# Fitting a minibinder to the ribonuclease P protein component

How can one small protein complement a surface that mixes greasy side chains, charged groups and exposed backbone? This site on the ribonuclease P protein component poses that problem: covering hydrophobic surface is generally favorable, but polar groups buried along with it need new partners.

Target sequence: MNNKKHIRFSLNKTERLKSRKAINLLFEKGKSLSQYPIKVIWLPQAPEKGLQAGFTVSSRHFKKATHRNRVKRLLRETYRLQKNELKLALQQEGNGLFLFFIYQGVDMPGFAVLYPVMGQLLNRLQKKMHENHQ

Starting binder, 86 residues: NSENEPIKKLRIRIELDSGRKFVIEQRMPESSADQMLYEEDEEELREMVHIVLQIYVQFSGEYSDEEVDSVSNDLVKKFSVEEIPN

The two are predicted to dock like this:
């Protein structure tokens, strides 16, 4: 049986309330880390929330949607390739994490530039999450 | 330490270049709220507003992936920020 046909449910009141509380907590308690040209806003979450990530590009420096989409794809790919160590650590420590990455550079980046920067940010986040767990 | 910073509530009104409109009532720490309330550089404030909107739509659970991408790819045409009572 294909489970997609059986997942057609409306959001219940409890699910909507949880989402609004998560957003409020992100704005009220969210923290940031920067490794130029990437900034990340992050918030520890309950373990059932898992590891979730969003990505954006500063509209101040990139006026064309096609350029913003290219940078977002690079952010997603560099994150996807390196997120597994953080994900495993969060699972082992019983933690969830919301992440929101912002590209702040003024020039179109290359993969070779973003890859090590994202890796360093993820390592720093893993250390911060370990400190919070203790 | 910063865990107990006072909270302010902002009403943020946004019109995107596409014509789409949002009204967000969002609680945040006083330092973050004041940064938005008293920012004199309109382009810096426009970017802050756009980031708040993108976080809202990305994590609210009310928007499809396509809608989230649409908001992030659009530009802020008009906006306002005001403090409202908690």

All structures and effects on binding described here are computed, not measured. Each mutant is made from the template, the best binder so far, and compared with it.

## E to N at position 44, E to K at 62, D to F at 69

What follows from replacing three acidic side chains?

Prediction: The mutant ranks lower. Binder E44 and D69 originally pair with target R60 and R76, while binder E62 has no steady partner. The mutant cannot be placed reliably, so the cause is uncertain.

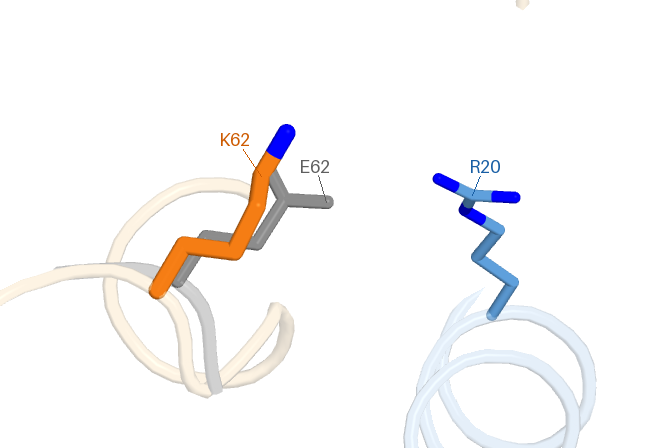
E to K at position 62, overlaid on the template's pose near target R20, with the old side chain gray, the new orange and target residues blue. These views use one predicted model apiece and draw its polar contacts as dashes; the text goes by what most predictions agree on, which may be fewer bonds.

## V to P at position 52

How does proline fare in the binder's second helix?

Prediction: Predicted binding is greatly reduced. Valine rests against target F27. Proline lacks the amide hydrogen a helix relies on and probably distorts it, though no trustworthy pose is available to check.

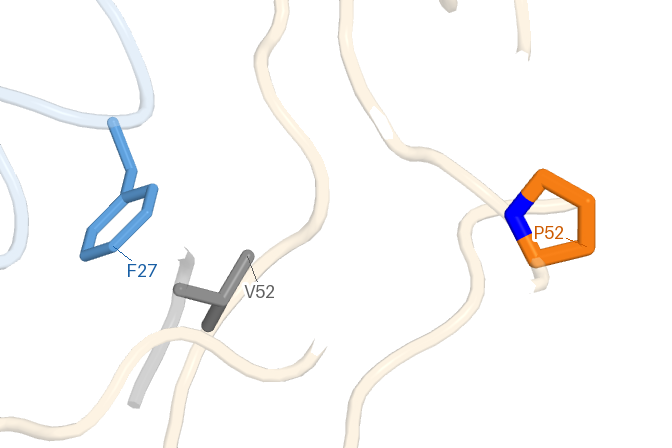
V to P at position 52, overlaid on the template's pose beside target F27.

## S to E at position 72

What does a longer, acidic side chain do in the third helix?

Prediction: Predicted binding is improved. Serine hydrogen-bonds to target K72. Glutamate lies against that lysine, hydrogen-bonds to target T56 and bonds through its backbone to target R68. Its reach and charge plausibly suit this basic neighborhood. This mutant becomes the template.

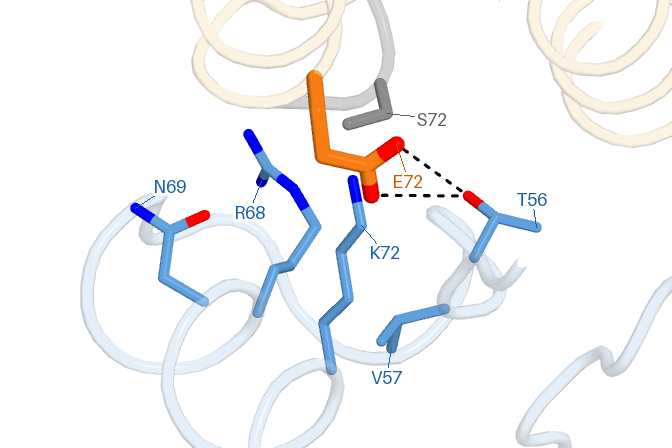
S to E at position 72, with target T56, R68 and K72.

## Y to I at position 56

What if a branched aliphatic group replaces this ring?

Prediction: This is a poorer predicted binder. Tyrosine only grazes target I23, whereas isoleucine meets target L17, I23 and F27. However, the binder shifts and loses hydrogen bonds to target T56, V57 and S59, which may outweigh the added packing.

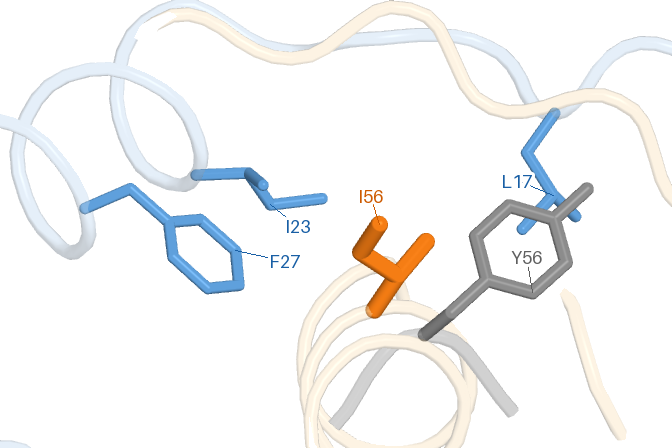
Y to I at position 56, with target L17, I23 and F27.

## E to K at position 62

Does the sign of this loop charge matter?

Prediction: The predicted effect is strongly negative. In this template, glutamate forms a salt bridge with target R16. Lysine finds no lasting partner, as might be expected near arginines, and binder H50 also loses hydrogen bonds to the target.

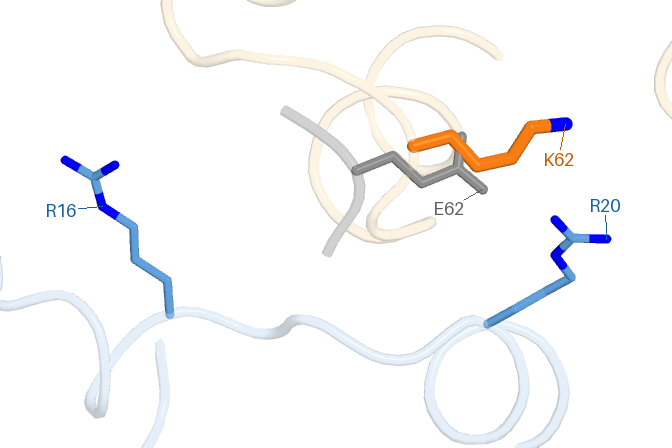
E to K at position 62, with target R16 and R20.

## E to D at position 44, H to R at 50, F to Y at 59

How do a shorter acid, a longer base and an added hydroxyl combine?

Prediction: The mutant ranks lower. Aspartate retains the bridge to target R60, and arginine keeps histidine's partners. Tyrosine gains bonds to the backbone of target S19 and G54 but leaves target A53 and F98. These contacts single out no cause.

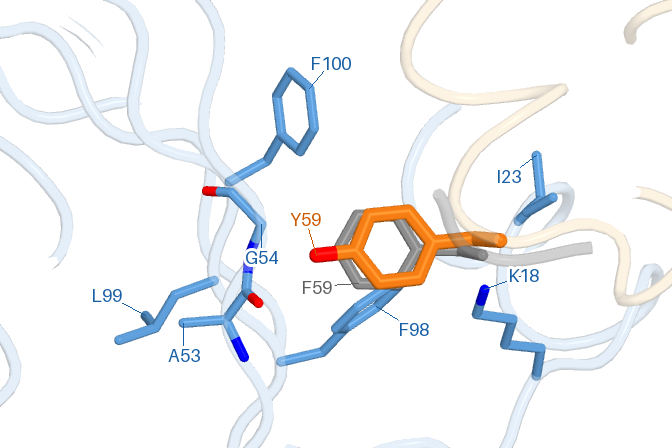
F to Y at position 59, with target I23, G54, F98 and F100.

## E to R at position 44

What happens when the charge facing target R60 is reversed?

Prediction: Predicted binding is essentially unchanged, and the template stays. A salt bridge gives way to neighboring positive charges, so the contacts do not explain this tolerance. Perhaps solvent screens the pair.

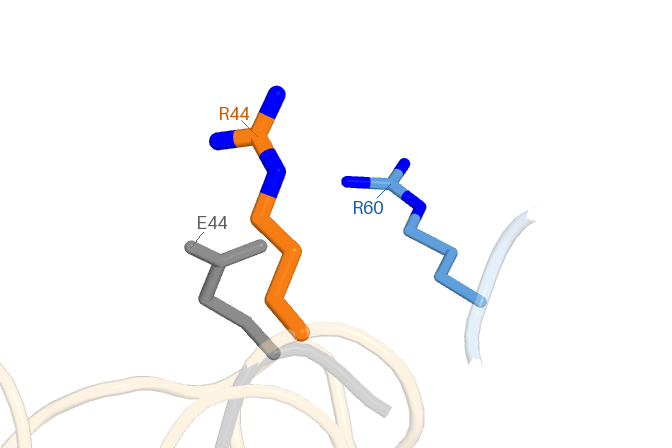
E to R at position 44, with target R60.

## Q to D at position 26, Y to F at 56, D to Y at 69

What comes of altering a strand and two helices together?

Prediction: The mutant ranks far lower. The pose shifts, and aspartate lacks glutamine's contacts with target N24 and F27. Phenylalanine gains packing around target I23, but binder position 69 loses its salt bridge to target K72. The individual effects cannot be separated.

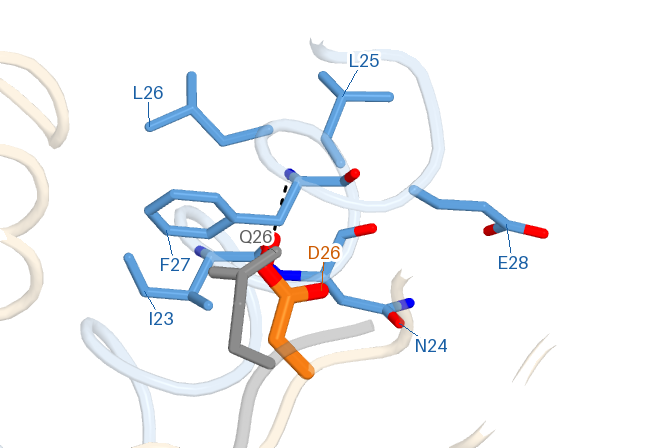
Q to D at position 26, with the template overlaid on the new pose near target I23, N24 and F27.

## R to Q at position 27, E to D at 43, I to W at 55

How does the interface respond to two polar swaps and a larger hydrophobe?

Prediction: Predicted binding is sharply reduced, with no dependable pose. In the template, binder R27 and E43 pair with target E28 and K63, and binder I55 nestles among target L26, F27 and F100. Tryptophan may overfill that space, though it is not tested alone.

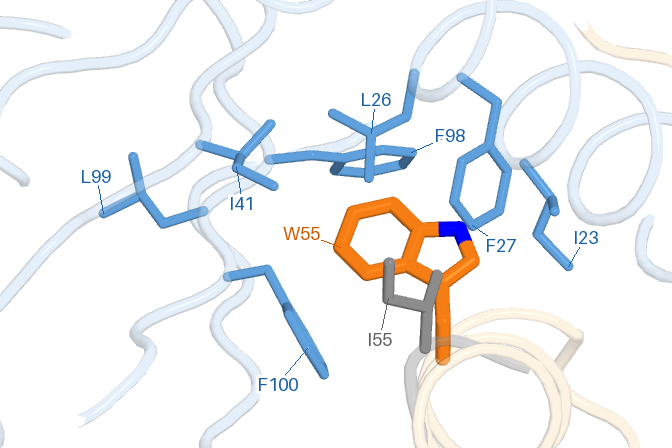
I to W at position 55, with target L26, F27 and F100.

## E to D at position 47, Y to I at 56, F to S at 59

What if three side chains on the second helix shrink?

Prediction: This is a better predicted binder. Aspartate keeps hold of the target's S58–R60 loop, and isoleucine meets target F27. Serine gives up phenylalanine's contacts around target F98 and F100, instead touching target L17 and I23 and bonding backbone to backbone with target S19.

Isoleucine alone ranks lower, so its effect may depend on its neighbors. All three mutations enter the template, with the credit undivided.

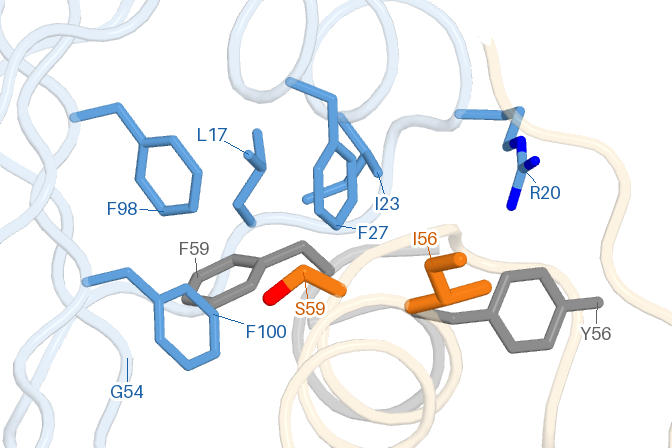
F to S at position 59 and Y to I at position 56, with target L17, I23 and F27.

## P to R at position 29

What does exchanging the second strand's proline do?

Prediction: The predicted effect is positive. Proline simply leans on target E28. Arginine keeps that contact, makes a main-chain hydrogen bond with target F27 and bonds to the backbone of target K29 and G30. A freed amide and a long hydrogen-bond donor probably both help. The template takes this mutation.

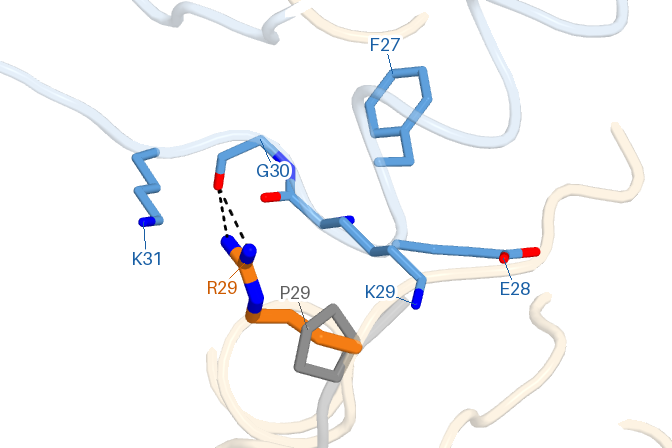
P to R at position 29, with target F27 through K31.

## Q to S at position 26

Does the length of this polar side chain matter?

Prediction: The mutant is a much poorer predicted binder. Glutamine hydrogen-bonds to target R20 and N24 and lies against target F27. Serine seems too short to do so, and backbone bonds to target S19 and R20 disappear elsewhere.

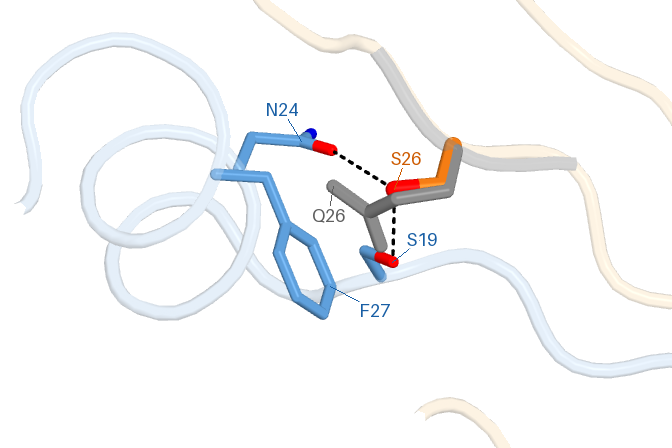
Q to S at position 26, with the template overlaid on the new pose near target S19, N24 and F27.

## E to D at position 44, D to E at 47, I to V at 55

How much do three one-carbon changes matter?

Prediction: Predicted binding is reduced. Aspartate still pairs with target R60, and valine still touches target F27 and F100. Glutamate gains a bridge to target R60 but drops the bond to target S59's backbone, while binder D41 loses its own bridge. Either that exchange or looser packing could be responsible.

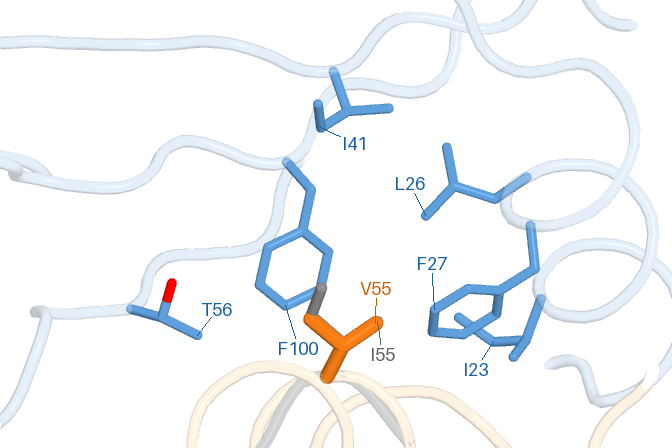
I to V at position 55, with target L26, F27 and F100.

## M to L at position 28

What if a branched hydrophobe replaces a linear one?

Prediction: The mutant ranks about level with the template, which is retained. Both side chains contact target F27, suggesting that either supplies enough nonpolar surface.

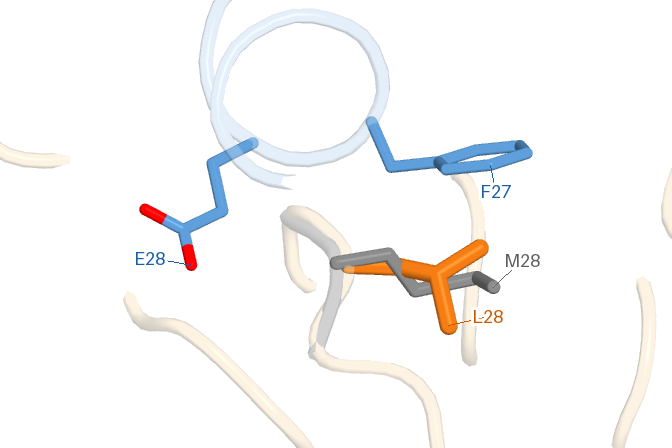
M to L at position 28, with target F27 and E28.

## Q to D at position 26, E to K at 44, L to Y at 75

How do a new acid, a reversed charge and a new ring combine?

Prediction: The predicted effect is large and negative. The binder shifts: aspartate meets target S19 instead of glutamine's partners, lysine scarcely reaches target R60, and tyrosine loses leucine's contact with target K63. Given the serine result, losing binder Q26 is a plausible contributor.

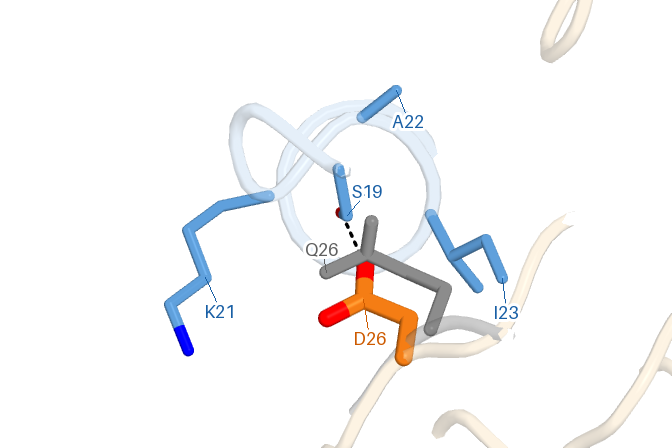
Q to D at position 26, with the template overlaid on the new pose near target S19 and I23.

## E to W at position 44, D to Y at 47, S to I at 59

What does a more hydrophobic second helix do?

Prediction: The mutant ranks much lower. Both rings lie against target R60, but the acids' salt bridge and bonds to target S58 and S59 vanish. Isoleucine touches target I23 and F98 without serine's backbone bond to target S19. Packing apparently fails to replace the polar links.

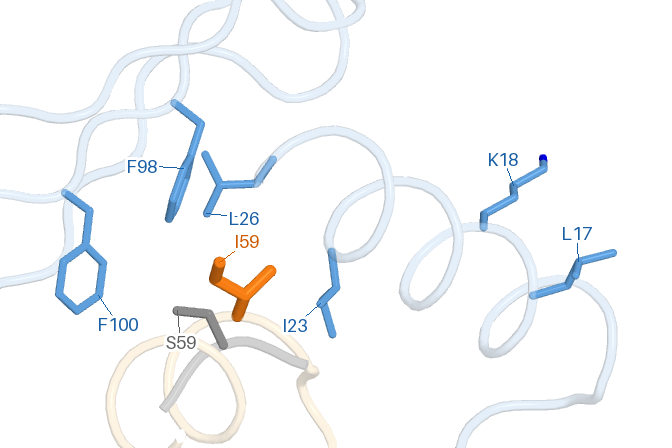
S to I at position 59, with target L17, I23 and F98.

## R to P at position 29, Y to E at 38, G to D at 61

What if proline returns alongside two new acids?

Prediction: Predicted binding is greatly reduced. Proline loses arginine's hydrogen bonds to the target backbone. Binder position 38 has no steady contact either way, and position 61 only brushes the target, though replacing glycine could strain its loop. Proline likely explains part of the decline.

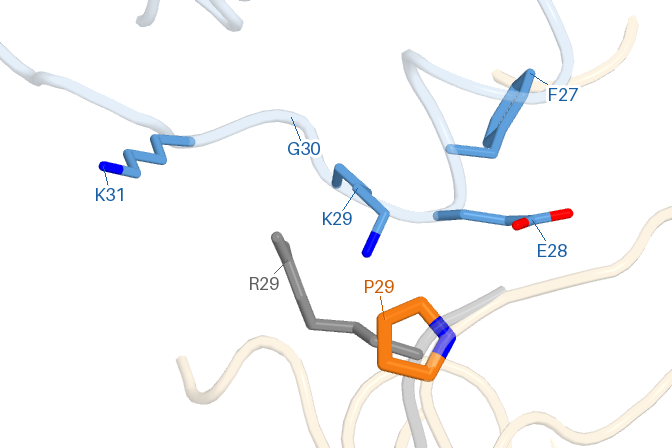
R to P at position 29, with target F27 through K31.

## E to S at position 72

How does the original serine fare in this template?

Prediction: It gives a poorer predicted binder. The backbone bond to target R68 survives, but the salt bridge with target K72 becomes an ordinary hydrogen bond, supporting a role for glutamate's charge.

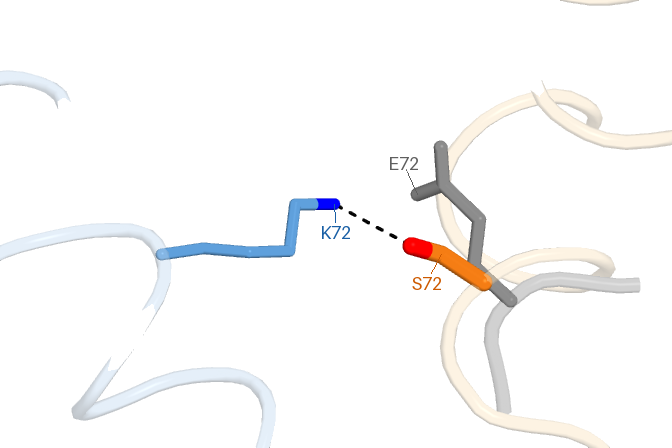
E to S at position 72, with target K72.

## What this target wants from a binder

The best design carries P to R at position 29, E to D at 47, Y to I at 56, F to S at 59 and S to E at 72. It ranks far higher than the start, and its interface is predicted with confidence.

Final sequence: NSENEPIKKLRIRIELDSGRKFVIEQRMRESSADQMLYEEDEEELRDMVHIVLQIIVQSSGEYSDEEVDSVENDLVKKFSVEEIPN

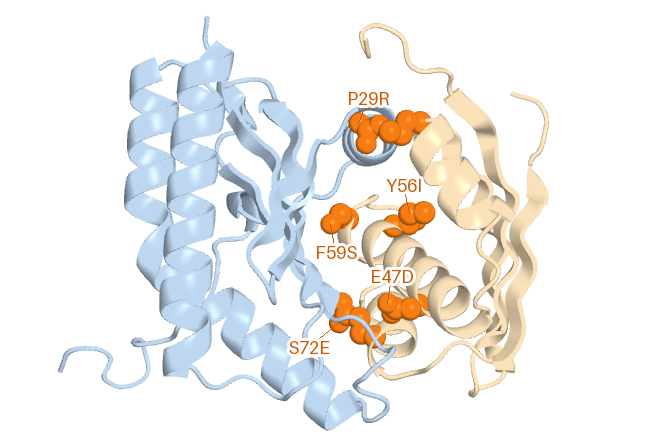
The final complex, with the target pale blue, the binder pale orange and side chains that differ from the start as orange spheres.

The predictions favor a center of medium-sized hydrophobes: binder M28, I51, V52, I55 and I56 covering target F27, F100 and I102. Beside it, they favor long hydrogen-bonding side chains, with binder Q26 reaching target R20 and N24, and binder R29 engaging the target backbone from F27 to G30.

Acids are favored at binder positions 62 and 72, facing target R20 and K72 in the final model, whereas position 44 tolerates arginine. Small polar residues at binder positions 47 and 59 appear to suit the target's loops, although that evidence comes only from combined mutations.

The predictions argue against proline at binder positions 29 and 52, a short side chain at 26 and lysine at 62. More tentatively, they discourage tryptophan at 55 and any added packing that costs the surrounding hydrogen bonds.